# Reshaping a minibinder for an AP complex sigma subunit

The starting design is a 68-residue minibinder that rests mainly on its first and fourth helices against the AP complex subunit sigma from Parabasalia.

Target sequence: MAGNVTFLQSEIQMIKFFLIVNRYGQTRLAQYYGERPSIEERQKLESEIIRQCVSRNEQMSFTFHHGDLKIVYKRYLAIYCIATVEEGANEIAVVSFFDFFFQTLREYFGDITEFHILYNLPQCYTALNEIIVDGQVVETSKQKVVTMLNSIYV

Starting binder: SRLTENELAIFQKSFRELEQLGKRGSGIKSEKEAKAYMRKNYPQLFNIFDSEQMDELVKYVYKKFMAR

Computed backbone of the complex, before any changes:
């Protein structure tokens, strides 16, 4: 398979927004990249996407479409990682980002639940911003992220 | 749905205090005891989180901060 130039090019925003939600569909972390819909549009869009994610069973694909948006999601015990991506985005790379982010936070906090996220929101967003810039993963060293967090927060 | 800023602040303060209690030695020996303590001393948490969420929070607080 020839490398897909579109996958590697900076002009295509891979992740449009990223959510962490619990199994009841309650949002615990949300980040948008690039164009940002209004508050009302975000609330409606998030509600519809989250409902689909939490209602799907384990036998269904980890991706689906919502209108023109491609949705990638994965459940980690009691929480879901959800991303909306460009149609050309590599879904496996998006799941790898979920694994990387989850493992990074787990290493930093020792464990990870929705309560760790709520208690440490600044640390979670700081880690996320180090990993993703303009919808693209730019940091792939878990140790660098954890070291940076340890240097900033006590 | 998301927590309001006030609800988040209440949660964060309560969680910090429960962590500090665990470091001092809480004397609490079960999840049932932990729930009773939290209901008495942090009743606002029970308004923020529903019953099932509170049971999950109590379990976490007990296991992580109180049971060592």
């Amino acid at each position: 398979m020839a490398g897909n130039v579109t996958f590697l090019q900076s002009e295509i925003q891979m992740i449009k927004f990223f959510l962490i939600v619990n199994r009841y569909g309650q949002t615990r972390l949300a980040q948008y990249y690039g164009e940002r819909p209004s508050i009302e549009e975000r609330q409606k869009l998030e509600s519809e996407i989250i409902r689909q994610c939490v209602s799907r069973n384990e036998q269904m694909s980890f991706t689906f479409h919502h209108g023109d948006l491609k949705i990638v999601y994965k459940r980690y015990l009691a929480i879901y990682c959800i991303a909306t991506v460009e149609e050309g985005a590599n879904e496996i790379a998006v799941v790898s980002f979920f694994d990387f982010f989850f493992q990074t936070l787990r290493e930093y906090f020792g464990d990870i639940t929705e309560f760790h996220i709520l208690y440490n929101l600044p640390q979670c967003y700081t880690a996320l911003n180090e990993i993703i810039v303009d919808g693209q993963v730019v940091e792939t060293s878990k140790q660098k992220v954890v070291t940076m967090l340890n240097s900033i927060y006590v | 749905s998301r927590l309001t800023e006030n609800e988040l602040a209440i949660f964060q303060k309560s969680f910090r205090e429960l962590e500090q209690l665990g470091k001092r030695g809480s004397g609490i020996k079960s999840e049932k005891e932990a729930k009773a303590y939290m209901r008495k001393n942090y009743p606002q948490l029970f308004n923020i989180f529903d019953s099932e969420q509170m049971d999950e929070l109590v379990k976490y607080v007990y296991k992580k901060f109180m049971a060592r």

The binder's first helix lies against target Phe115, Leu118, Tyr119 and Leu121. Its fourth helix reaches target Phe115, His116 and the loop around Tyr24, while its N-terminus runs beside target Thr27.

All structures and outcomes here are computed predictions of the interface, not measurements. Each step alters the working design, the best so far, and is compared with it. Substitutions carry forward only where stated. Residues are the binder's unless marked as the target's.

## Step 1

Arg2 contacts target Thr27 and forms a salt bridge with target Glu46. Gln12 touches target Tyr119 and hydrogen-bonds to the backbone of target Leu118. What does R2F + Q12R do?

Result: The pair is predicted to destabilize the complex, and no reliable binding arrangement emerges. Phenylalanine cannot form the salt bridge, but either substitution could be responsible.

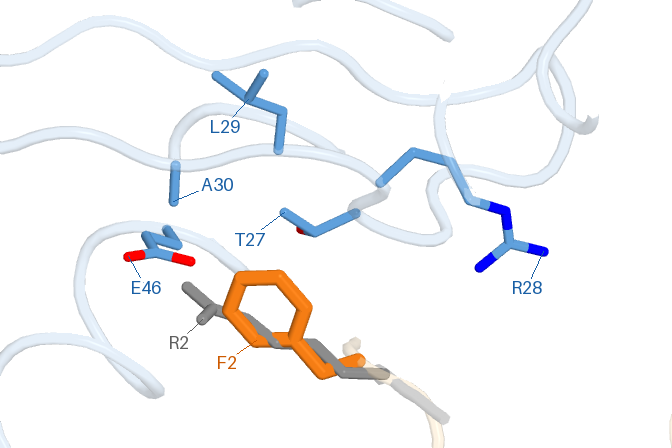
R2F near target Thr27 and Glu46, with the old side chain gray, the new one orange and target residues blue. Here and below, any dashes link polar atoms that lie close in one sampled model; the text goes by what most predictions agree on, which may be fewer bonds.

## Step 2

Phe11 lies against target Phe115, Leu118 and Tyr119, with Gln12 bonding to the target backbone beside it. How does F11V + Q12E fare?

Result: The predicted effect is negative, and the binder's placement is uncertain. Valine covers less hydrophobic surface, and glutamate cannot donate a hydrogen bond, so either may contribute.

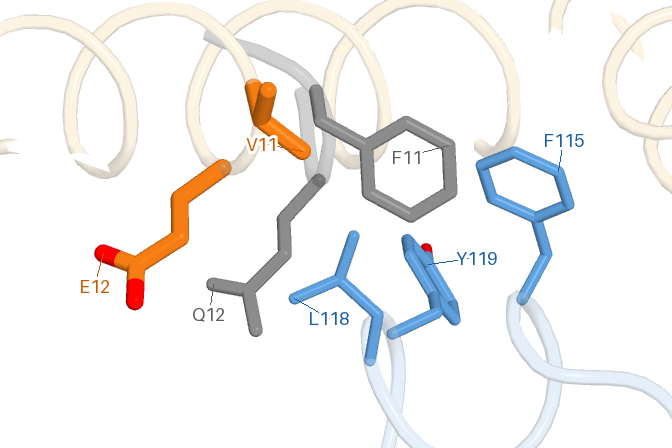
F11V + Q12E beside target Phe115, Leu118 and Tyr119.

## Step 3

Glu56 forms a salt bridge with target Arg23 and a hydrogen bond with target Tyr24, but sits near the like-charged target Glu114. What follows from E56A?

Result: It is predicted to be deleterious, leaving no dependable model of the complex. The polar contacts probably outweigh the repulsion.

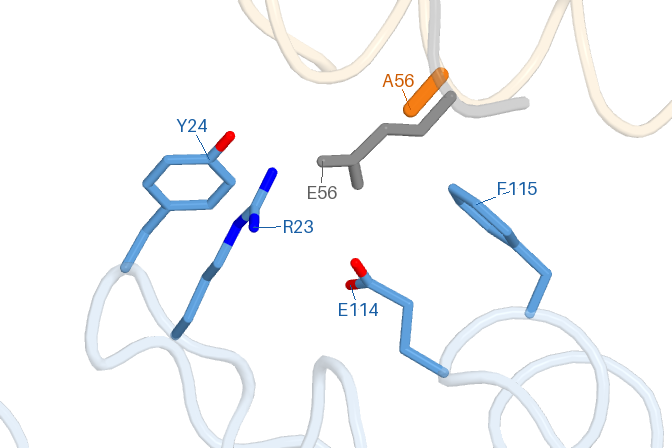
E56A near target Arg23, Tyr24 and Glu114.

## Step 4

Arg2 pairs with target Glu46 and touches target Thr27. What is the effect of R2K, which keeps the charge?

Result: Lysine is predicted to destabilize the complex, and the binder's position becomes unclear. Charge alone seems insufficient; arginine's longer reach and flat end may matter.

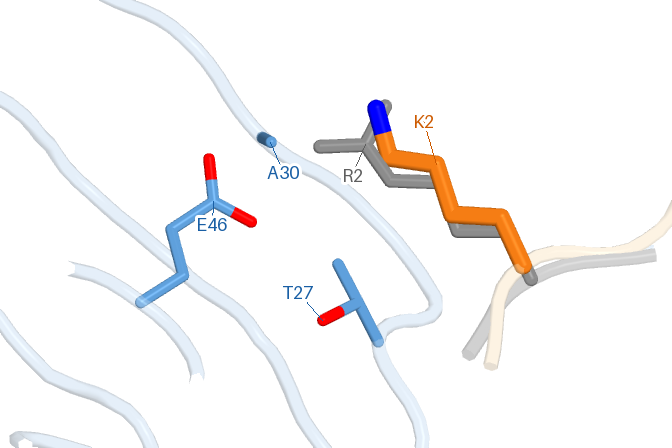
R2K near target Thr27, Ala30 and Glu46.

## Step 5

Phe11 meets the hydrophobic patch at target Phe115, while Glu56 engages target Arg23 and Tyr24. What happens with F11V + E56V?

Result: The predicted effect is negative, with no trustworthy arrangement to inspect. Losing the carboxylate could suffice, as step 3 suggests, so the part played by Val11 is unknown.

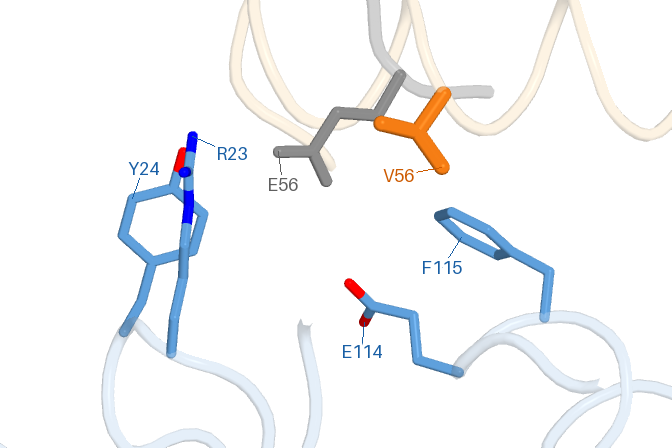
E56V beside target Arg23, Tyr24 and Glu114.

## Step 6

Gln53, in the fourth helix, rests on target Tyr24 and hydrogen-bonds to target Gln26. What does shortening it with Q53N do?

Result: It is predicted to stabilize the complex greatly and joins the working design. Asn53 stays against target Tyr24 and now hydrogen-bonds to target Asn22, Arg28 and Glu114. Nearby contacts shift, with Glu52 losing its bond to target Tyr24 and Glu56 settling against that ring. The shorter side chain probably fits this site better.

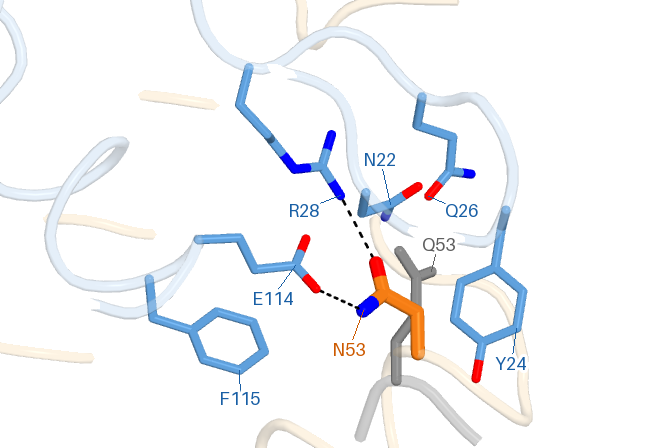
Q53N among target Asn22, Tyr24, Gln26, Arg28 and Glu114.

## Step 7

Leu57 sits against target Phe115. How does its isomer fare in L57I?

Result: The predicted effect is strongly negative, and the binder cannot be placed reliably. Branching nearer the backbone may spoil the fit against the ring.

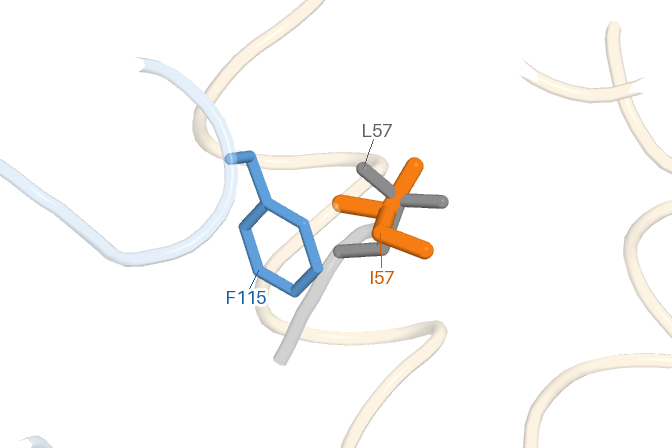
L57I beside target Phe115.

## Step 8

Asn53 bonds to target Asn22, Arg28 and Glu114. Tyr60 touches target Thr113, Phe115 and His116 and hydrogen-bonds to the histidine. What does N53E + Y60F do?

Result: Together they are predicted to be highly deleterious. Glu53 forms a salt bridge with target Arg28 but loses target Tyr24 and Glu114. Phe60 keeps its packing without the hydrogen bond. The longer acid may fit poorly, though this step cannot separate the substitutions.

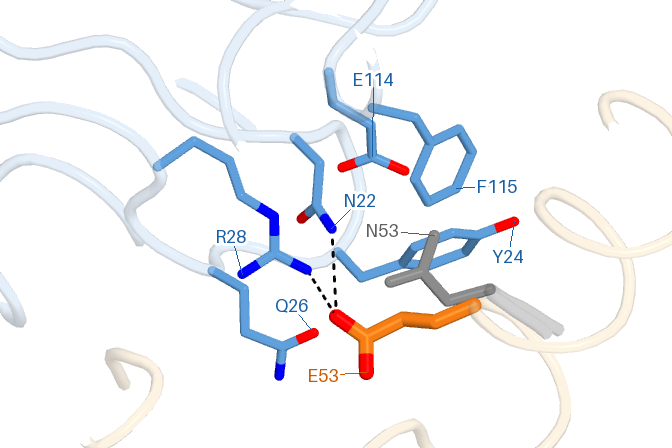
N53E among target Asn22, Gln26, Arg28 and Glu114.

## Step 9

Arg2 contacts target Thr27 and Glu46, and Tyr60 hydrogen-bonds to target His116. What comes of R2Y + Y60F?

Result: The pair is predicted to be beneficial, and both enter the working design. Tyr2 lies across target Thr27, Ala30 and Glu46, hydrogen-bonding to the glutamate. Phe60 retains its packing but loses its hydrogen bond. The broader contact of Tyr2 may explain the gain, although neither substitution is tested alone.

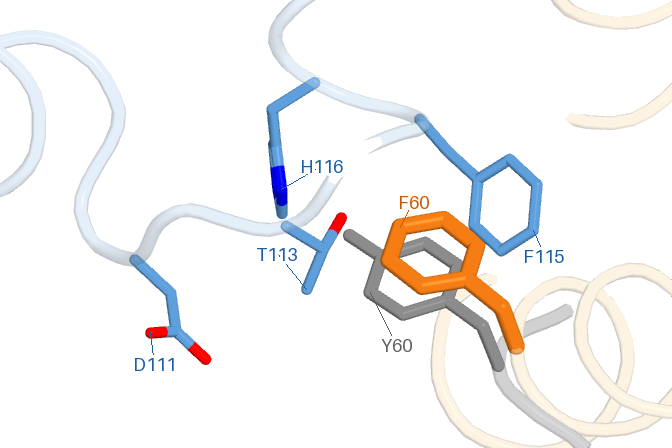
Y60F beside target Thr113, Phe115 and His116.

## Step 10

In the first helix, Arg16 touches target Tyr119, while Leu21 has no consistent target contact. What does R16K + L21Y do?

Result: The pair is predicted to be neutral and is not kept. Lys16 still touches target Tyr119 and Tyr21 finds no lasting partner, which probably explains the similar outcome.

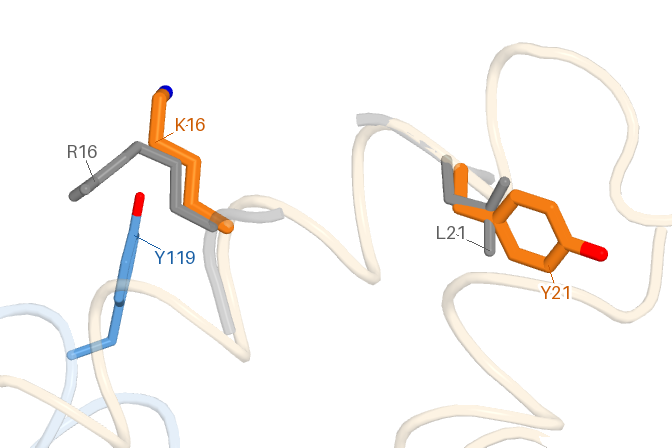
R16K + L21Y, shown with target Tyr119.

## Step 11

Asn53 now rests on target Tyr24 and bonds to target Arg28 and Glu114. What happens when N53Q restores glutamine?

Result: The reversal is predicted to destabilize the complex severely. Gln53 trades those bonds for one to target Gln26, and Glu52 regains its bond to target Tyr24. Since the amide is unchanged, length is the likely cause.

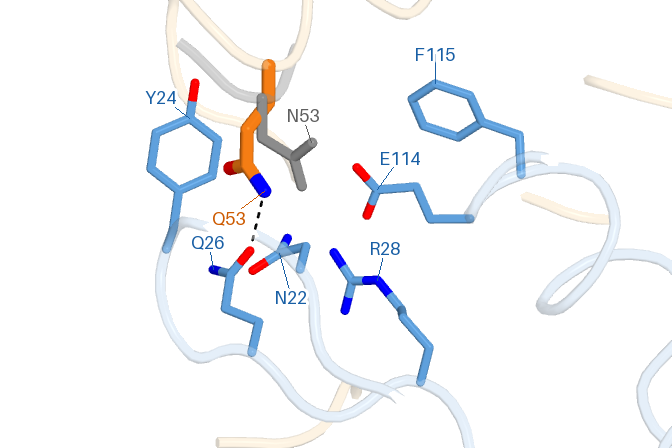
N53Q among target Tyr24, Gln26, Arg28 and Glu114.

## Step 12

Phe15 contacts target Phe115 and Tyr119, while Asn53 meets target Tyr24, Arg28 and Glu114. How does F15W + N53I fare?

Result: The predicted effect is strongly negative, with no credible placement of the binder. Tryptophan's bulk or isoleucine's branching near the backbone could each disturb the fit.

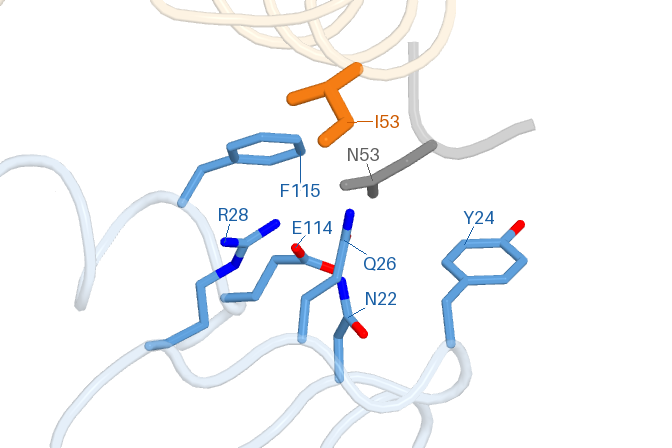
N53I near target Tyr24, Arg28 and Glu114.

## Step 13

Ser1 makes a backbone-to-backbone hydrogen bond with target Thr27. What is the effect of S1Y?

Result: Tyrosine is predicted to be deleterious here. The backbone bond survives, and the contacts do not explain the decline.

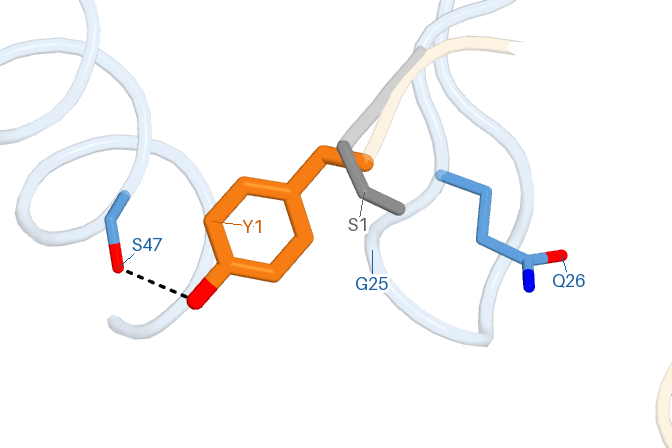
S1Y near target Gly25, Gln26 and Ser47.

## Step 14

Phe15 lies against target Phe115 and Tyr119. What does the smaller side chain of F15V do?

Result: The predicted effect is positive, and the working design takes on Val15, which touches only target Tyr119. Glu19 gains a hydrogen bond to that tyrosine, and Phe49 shifts from target Leu118 to target Phe115. Leu8 and Gln12 lose some packing. Less bulk may let the first helix settle more favorably.

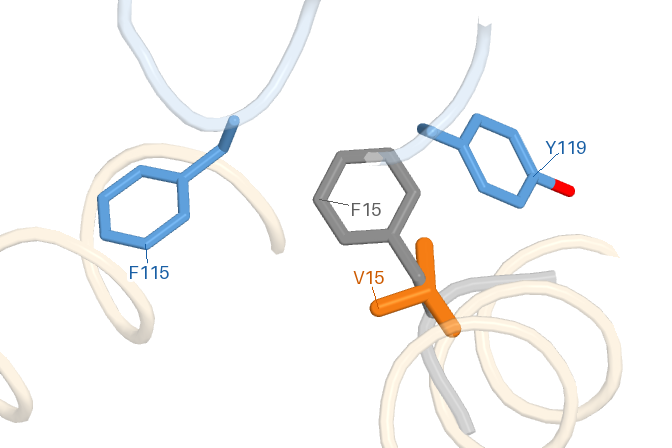
F15V beside target Phe115 and Tyr119.

## Step 15

Asn53 hydrogen-bonds to target Arg28 and Glu114. What does N53E do on its own?

Result: It is predicted to destabilize the complex. Glu53 bonds to target Asn22 and forms a salt bridge with target Arg28, but lies near target Glu114, and Glu56 loses its bond to target Tyr24. Extra length and repulsion probably outweigh the new ion pair.

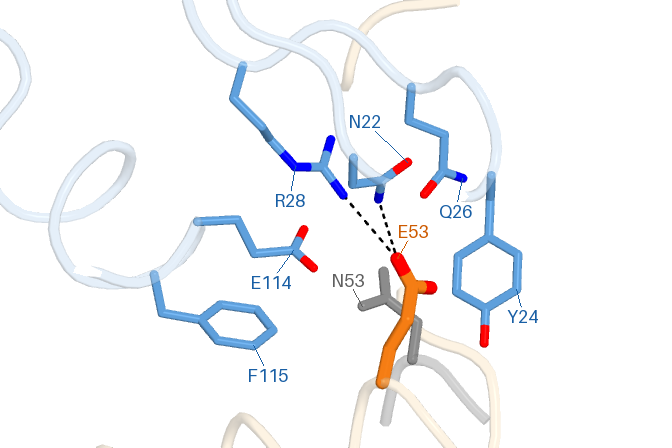
N53E among target Asn22, Tyr24, Arg28 and Glu114.

## Step 16

Asn53 combines contact with target Tyr24 and bonds to target Arg28 and Glu114. What follows from the nonpolar N53L?

Result: Leucine is predicted to be neutral, so asparagine stays. Leu53 keeps the contact with target Tyr24 but makes no hydrogen bonds, and Glu56 loses its bond to that tyrosine. Leucine and asparagine have similar lengths and branch at the same carbon, suggesting that shape matters more here than hydrogen bonding.

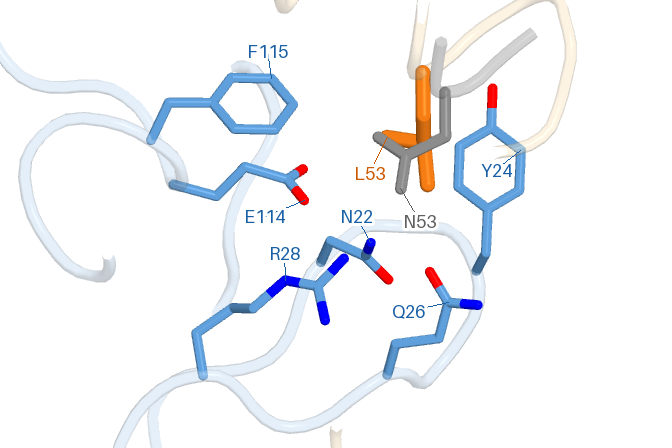
N53L near target Tyr24, Arg28 and Glu114.

## Step 17

Tyr2 spans target Thr27, Ala30 and Glu46, bonding to the last, while Val15 touches target Tyr119. What does Y2F + V15K do?

Result: The pair is predicted to be strongly deleterious. Phe2 touches only target Thr27, and Ser1 loses its backbone bond there. Lys15 hydrogen-bonds to target Asn120 and the backbone of target Tyr119, but Glu19 loses that tyrosine and Phe11 loses target Phe115. A loosened N-terminus, a shifted helix or both could be responsible.

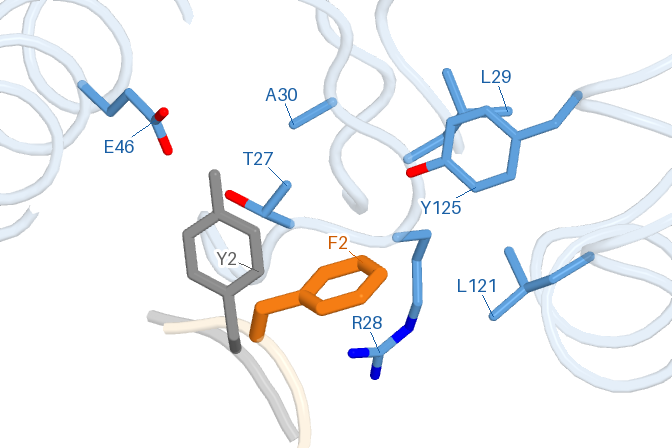
Y2F near target Thr27, Ala30 and Glu46.

## What this target wants

The best design carries R2Y + F15V + Q53N + Y60F. Its interface is modelled with confidence, and its predicted improvement over the start is large.

Final binder: SYLTENELAIFQKSVRELEQLGKRGSGIKSEKEAKAYMRKNYPQLFNIFDSENMDELVKFVYKKFMAR

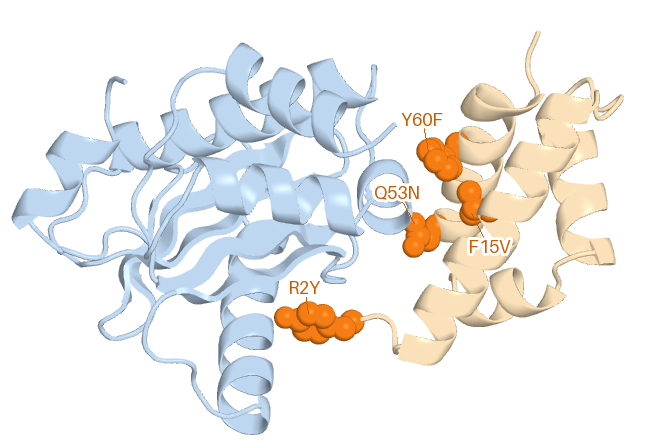
The final complex, with the target pale blue, the binder pale orange and side chains that differ from the start as orange spheres.

The predictions favor a hydrophobic face over target Phe115, Leu118, Tyr119 and Leu121, supplied by Leu3, Leu8, Phe11, Val15, Phe49, Leu57 and Phe60. Fit appears to matter more than bulk, since valine surpasses phenylalanine at position 15 and leucine surpasses isoleucine at 57.

At the target's Tyr24 loop, they favor asparagine at position 53, with leucine about equal, and glutamate at 56 to meet target Arg23. Ser1 and Tyr2 hold the N-terminus beside target Thr27, with Tyr2 also bonding to target Glu46, although the apparent benefit of Tyr2 comes only alongside Phe60.

The predictions argue against glutamine or glutamate at 53, removing the acid at 56, isoleucine at 57, lysine at 2 and tyrosine at 1. Phe11 and Gln12 change only within unfavorable pairs, so keeping them is prudent, but their separate importance is unresolved.